Client: How does a small binder grip a surface where greasy side chains and tyrosine rings lie among amides and acids, mostly on loops? That is the problem at this site on low molecular weight phosphotyrosine protein phosphatase.

The target is: MSEKKRVLMVCLGNICRSPIAEAVFRNEMNKRGLQHQWEVDSAALIGYHTGKIPDNRALSTLKENGITNYSHRARQIEQTDFDKYDWIFGMDHENIKNLKQLKPKNSQAKVELLGSYNSSGDPIIRDPYYDYNSVGFQRVYEQCLASVTAFLNKYSS

The starting minibinder is: QPLSLPVLRVAVQIMANMLKRPKHAGRFSPEEFAGHVEYLKERVEELEKNNKDIDTSEAKEFLASLQ

Modelled complex:
Amino acid sequence: MSEKKRVLMVCLGNICRSPIAEAVFRNEMNKRGLQHQWEVDSAALIGYHTGKIPDNRALSTLKENGITNYSHRARQIEQTDFDKYDWIFGMDHENIKNLKQLKPKNSQAKVELLGSYNSSGDPIIRDPYYDYNSVGFQRVYEQCLASVTAFLNKYSS
Amino acid sequence: QPLSLPVLRVAVQIMANMLKRPKHAGRFSPEEFAGHVEYLKERVEELEKNNKDIDTSEAKEFLASLQ
Repeated sequence: MSEKKRVLMVCLGNICRSPIAEAVFRNEMNKRGLQHQWEVDSAALIGYHTGKIPDNRALSTLKENGITNYSHRARQIEQTDFDKYDWIFGMDHENIKNLKQLKPKNSQAKVELLGSYNSSGDPIIRDPYYDYNSVGFQRVYEQCLASVTAFLNKYSS
Repeated sequence: QPLSLPVLRVAVQIMANMLKRPKHAGRFSPEEFAGHVEYLKERVEELEKNNKDIDTSEAKEFLASLQ
């Protein structure tokens, strides 16, 4: 029986992009009956929003796409996360740069762009925080879904 | 939950870089930004209390420059 594989979704503040990525991953693993094989969480590079729920636009986007039971409180990434998680996903190149700077030398965690699994689309999941509408949040959802789908197809038996 | 020094350094560096780029400076109100600076100062103090020999001088210098 295989050990569980653990995934951490990381963005700057853990209220917009990484909550959507976490929710999509959990929804997709559950729909596939893979909850015995996978765990997912999300975290921030800066702790400004620690303890807050996701941005209302992120929650609304998830609900509009059928994900209604997602709950999360923002938290800052810890160095122990690099021991716990097998994959740590950044949303953009700045996330990856900062994650690689944080990664302990003896950690086996794979630090990758989530969007690199979306082979037919833009691998960069842009920060929609300053958007004046929800279009950017729907785009984040779509990129997360495509990326998570490809990832699970590749690494699930 | 105490932050490790590497995490604290990266968080402070991100905040410093946001001030250098006007586009990112609007991510937080001045009040929110100041609140986060104080949050980070408290985390430095907590780290020092738990680790008497730790060198936090670089982080403290960066935090002072944000005010």

Consultant: Every structure and outcome here comes from computer prediction, not from an assay. Each round is compared with the incumbent, the best design so far.

Client: Binder Arg27 touches target Leu12, Tyr129 and Tyr130, with a salt bridge to Asp127 and a backbone hydrogen bond to Tyr130. Can I order R27K without losing binding?

Consultant: No, predicted binding drops. No reliable pose emerges, so it is only a guess that lysine cannot reproduce the contacts of arginine's broader tip.

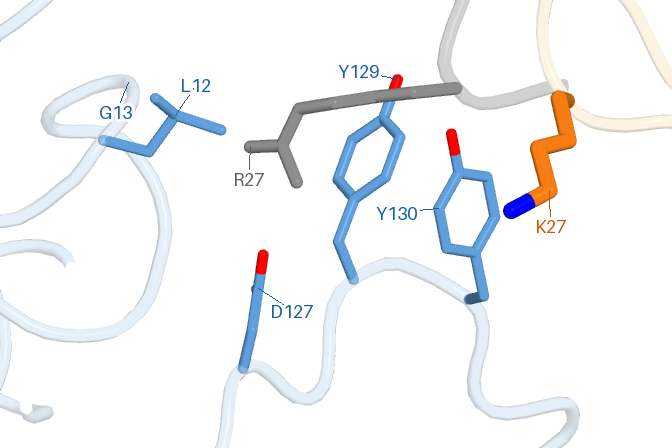
R27K overlaid on the earlier pose, with the old side chain gray, the new one orange and target residues, including Asp127 and Tyr130, blue. These views use one predicted model apiece and draw its polar contacts as dashes; only those that persist from model to model count as bonds in the text.

Client: Binder Ala11, in the first helix, grazes target Leu45, Ile46 and Gln76. Suppose A11L is introduced?

Consultant: Binding is predicted to weaken sharply. The variant cannot be placed confidently; leucine probably needs more room than there is.

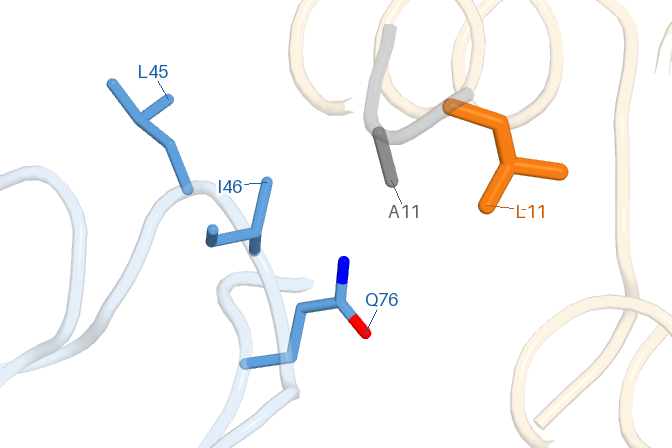
A11L overlaid on the earlier pose, near target Leu45, Ile46 and Gln76.

Client: Binder Val10 rests against target Asn98 and Leu102. Would V10A hold more firmly?

Consultant: No, less firmly, by prediction. The pose is uncertain, but losing two methyl groups plausibly leaves a gap against that target helix.

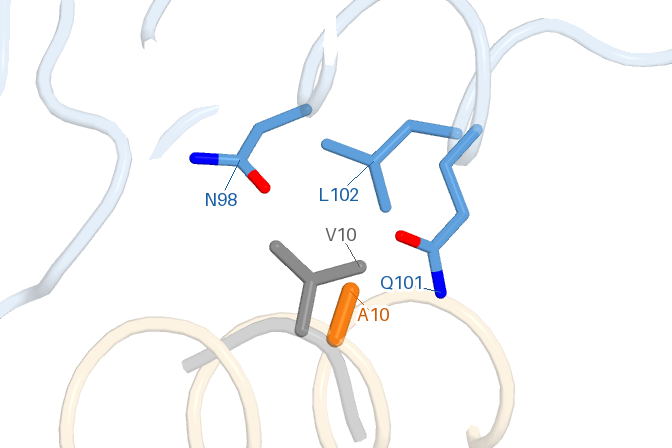
V10A overlaid on the earlier pose, near target Asn98 and Leu102.

Client: Can I safely order V10T at that same contact?

Consultant: No, expect a large loss, again without a dependable pose. Threonine keeps valine's shape but trades a methyl for a hydroxyl, suggesting that this spot needs nonpolar surface as well as bulk.

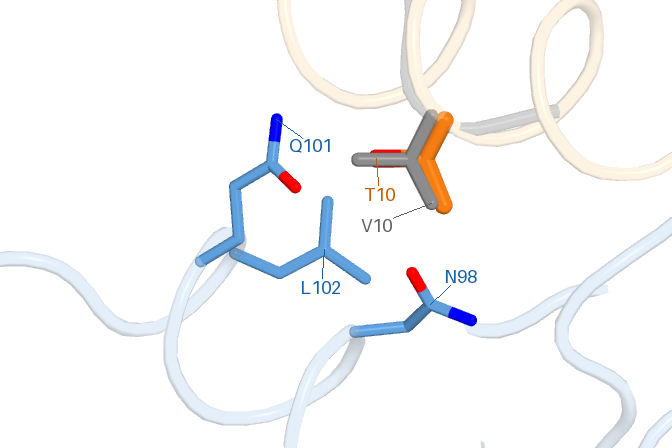
V10T overlaid on the earlier pose, near target Asn98 and Leu102.

Client: Binder His36, in the second helix, lies against target Gly47 and Tyr48. What happens with H36M?

Consultant: Predicted binding improves greatly, and this becomes the incumbent. Met36 meets target Tyr48, as does binder Met15. A flexible, nonpolar chain may fit the ring better than polar histidine.

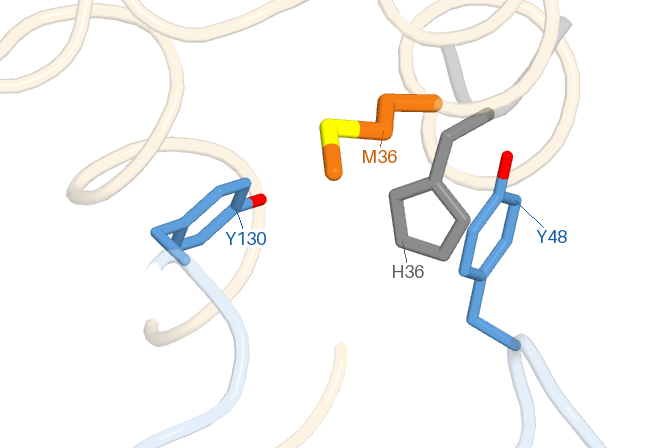
H36M near target Tyr48 and Tyr130, with the old binder overlaid on the new pose.

Client: Binder Glu32, a turn away, now hydrogen-bonds to target Tyr129. Would E32I grip more firmly?

Consultant: No, about as firmly in the model, so glutamate stays. Ile32 contacts target Tyr48 and Tyr129, while binder Met15 leaves Tyr48. New packing may offset the lost contacts.

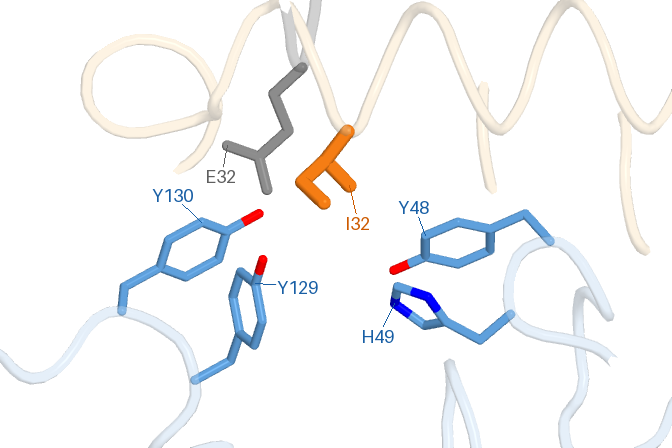
E32I beside target Tyr48 and Tyr129.

Client: Can I order E32V, replacing that same hydrogen-bonding glutamate?

Consultant: Yes, predicted binding holds steady, and the incumbent stands. Valine reaches the same two tyrosines, which apparently accept either polar or nonpolar partners here.

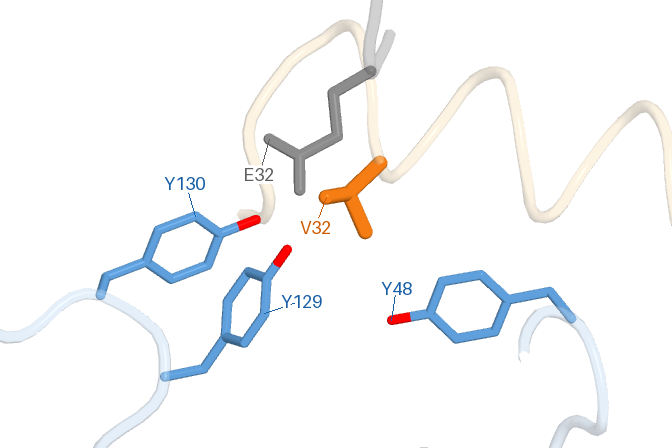
E32V beside target Tyr48 and Tyr129.

Client: Binder Phe28, in the loop between the helices, leans on target Tyr130. Suppose it becomes proline, F28P?

Consultant: Binding is expected to improve, and the replacement is kept. Pro28 retains that contact. Binder Ala11 and Met15 gain packing on target Ile46, though some other contacts lapse. Proline may stiffen the loop in a useful shape.

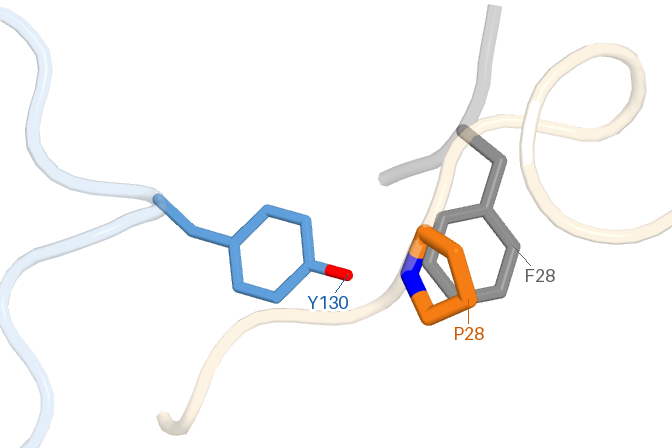
F28P beside target Tyr130.

Client: Binder Ile14, in the first helix, nestles against target Leu12, Leu45 and Ile46. Would I14H hold tighter?

Consultant: No, the predicted hold is far weaker. The binder shifts, and His14 keeps only Leu12 of the three. A polar ring probably suits this greasy patch poorly.

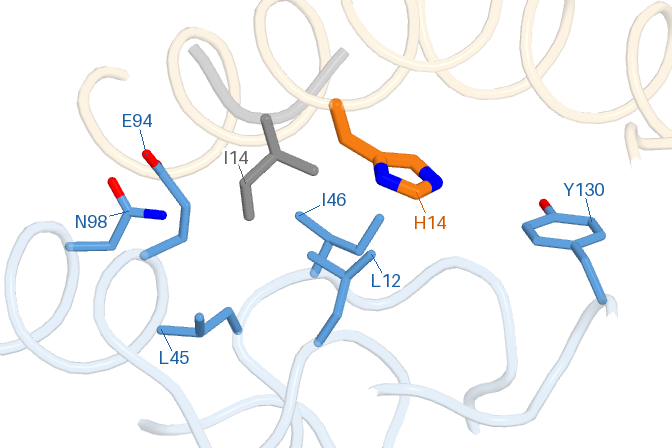
I14H among target Leu12, Leu45 and Ile46.

Client: Binder Val7, early in that helix, touches target Gln76 and Leu102. Can I order V7Q without worry?

Consultant: Yes, computed binding improves, making this the incumbent. Gln7 still touches target Leu102 and hydrogen-bonds to the backbone of Ile77. Its longer reach and amide tip likely account for the gain.

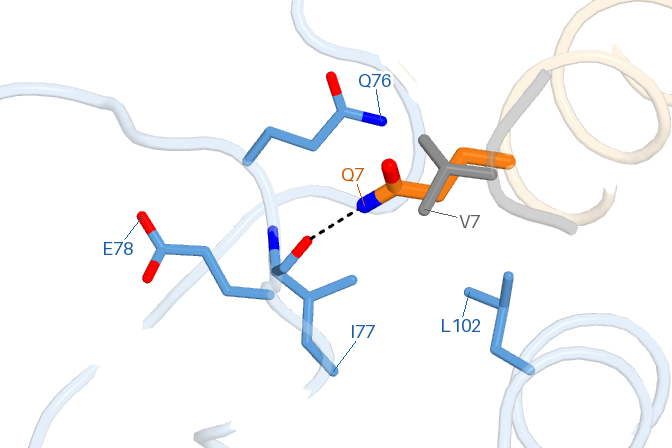
V7Q near target Gln76, Ile77 and Leu102.

Client: Back at binder Ile14 and its three nonpolar partners, what would I14R do?

Consultant: Predicted binding falls steeply. The pose moves, Arg14 retains only target Leu12, and binder Val10 loses target Leu102. A long, charged chain is probably costly on this patch.

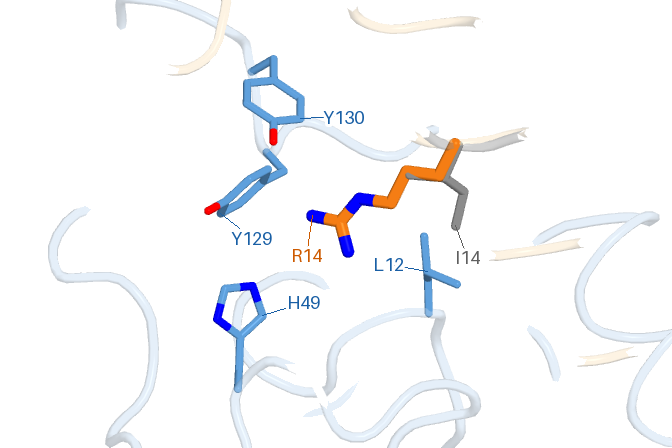
I14R near target Leu12, Tyr129 and Tyr130, with the old binder overlaid on the new pose.

Client: Binder Asn50, in the second helix, has no lasting target contact. Would N50A strengthen the hold?

Consultant: No, the modelled hold is about the same, so asparagine stays. Alanine makes no stable contact either, which presumably explains it.

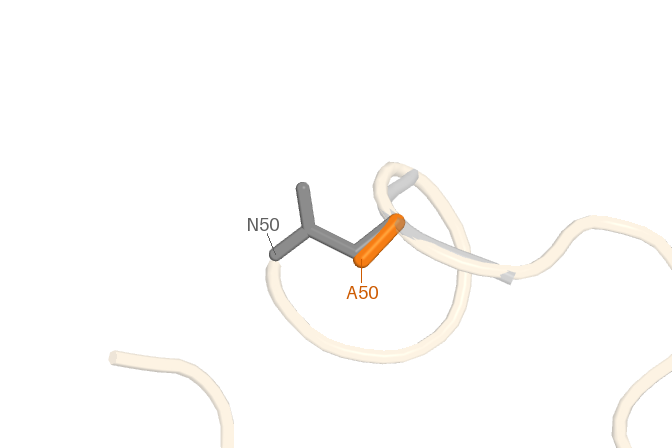
N50A, with no target residue near enough to draw.

Client: In this incumbent, binder Arg27 only brushes target Tyr130. Can I order R27K here?

Consultant: Yes, binding is predicted to hold steady, though the replacement is not adopted. Lysine brushes Tyr130 too. Arginine has no salt bridge to lose now, which may explain the contrast with the first round.

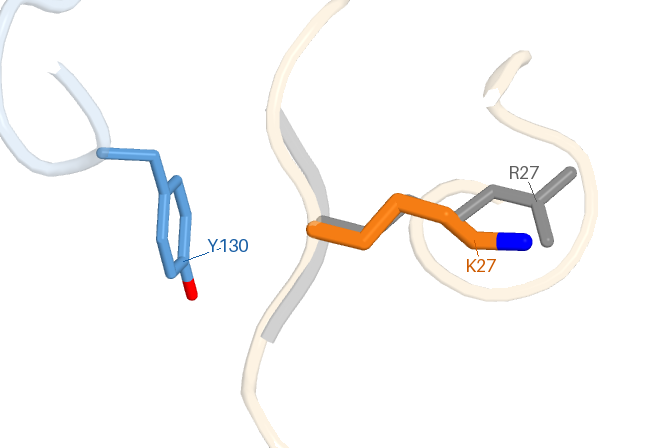
R27K beside target Tyr130.

Client: Binder Leu3, in the opening loop, sits against target Gln76. Suppose L3V is introduced?

Consultant: Expect little change; leucine stays. Valine scarcely reaches Gln76, and binder Ile14 loses target Leu45, suggesting that neither contact is decisive.

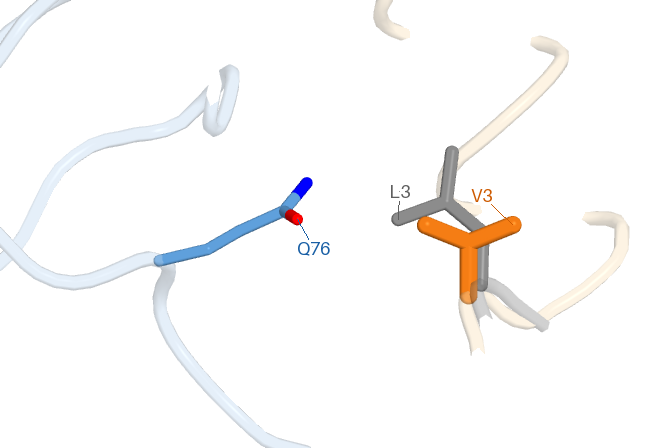
L3V beside target Gln76.

Client: Binder Tyr39, in the second helix, covers target Ile46, Gly47 and Tyr48, and hydrogen-bonds to Gln76 and the Gly47 backbone. Would Y39D hold more firmly?

Consultant: No, far less firmly, by prediction. Asp39 makes no lasting contact, and binder Ala11 loses target Ile46. Aspartate seems too short and too polar to stand in for the ring and its hydroxyl.

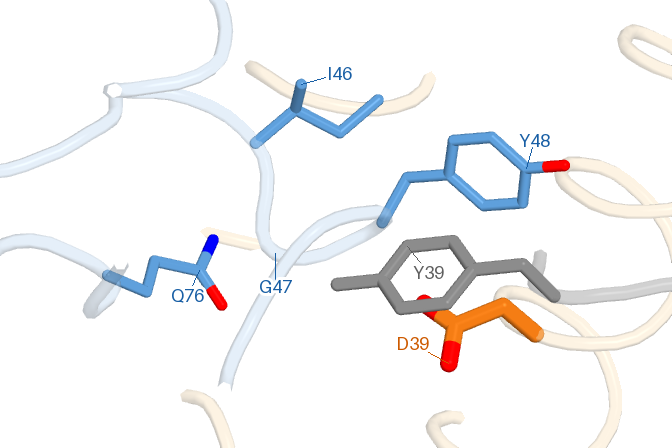
Y39D near target Ile46, Gly47, Tyr48 and Gln76.

Client: Binder Pro28 rests on target Tyr130. Can I order P28Y without losing binding?

Consultant: No, predicted binding drops. Tyr28 hardly meets Tyr130, and binder Met18 loses target Leu12. Proline outranks both aromatic residues here, so loop shape may matter more than size.

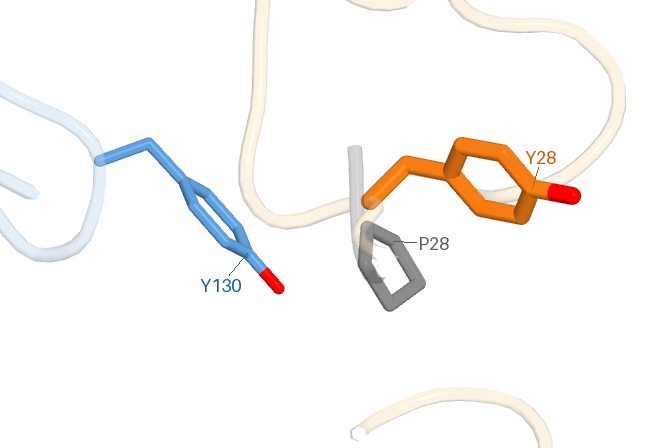
P28Y beside target Tyr130.

Client: Suppose I14Y goes in, where binder isoleucine meets target Leu12, Leu45 and Ile46?

Consultant: Modelled binding weakens greatly. Tyr14 keeps Leu12 and Ile46, but binder Gln13 loses its hydrogen bond to target Gln101, and binder Ala11 and Met18 lose their former packing. The large ring probably disturbs its neighbours' fit.

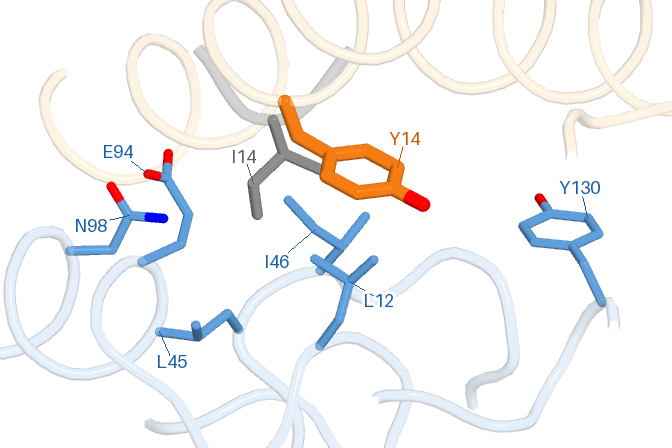
I14Y among target Leu12, Leu45 and Ile46.

Client: Would I14L grip those same three residues more firmly?

Consultant: No, less firmly in the prediction, though the loss is milder. Leu14 touches target Leu12, Ile46 and Glu94 but misses Leu45. Leucine matches isoleucine in size and greasiness, so branching likely matters too.

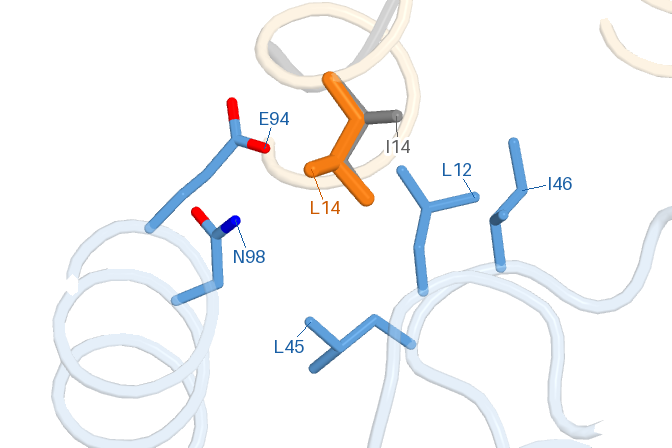
I14L among target Leu12, Leu45, Ile46 and Glu94.

Client: Which design ranks highest overall?

Consultant: The one carrying V7Q, F28P and H36M. It is predicted to bind far better than the start, with a confidently modelled interface.

Its sequence is: QPLSLPQLRVAVQIMANMLKRPKHAGRPSPEEFAGMVEYLKERVEELEKNNKDIDTSEAKEFLASLQ

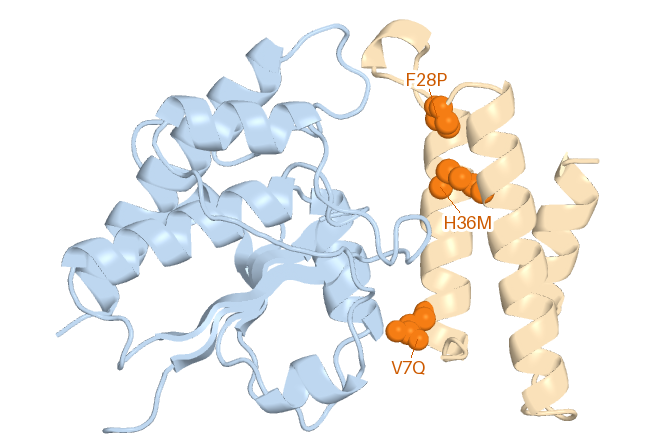
The final complex, with the target pale blue, the binder pale orange and side chains that differ from the start as orange spheres.

Client: What does this target want from a binder?

Consultant: The predictions favor a closely fitted nonpolar face on the binder's first helix: Ile14 against target Leu12, Leu45 and Ile46, small Ala11 against target Ile46, and Val10 against target Asn98 and Leu102. Beside these, binder Gln7 offers an amide to the target backbone.

On the second helix, they favor flexible, nonpolar Met36 and aromatic Tyr39 against the target loop bearing Tyr48, with Tyr39 also supplying hydrogen bonds. Between the helices, they favor proline at binder position 28, facing target Tyr130.

Binder positions 3, 32 and 50 tolerate the replacements tried, as does 27 once its salt bridge is absent. The predictions argue against extra bulk at 11, a smaller or polar residue at 10, aromatic rings at 28, a short acid at 39, and rings, charge or even different branching at 14.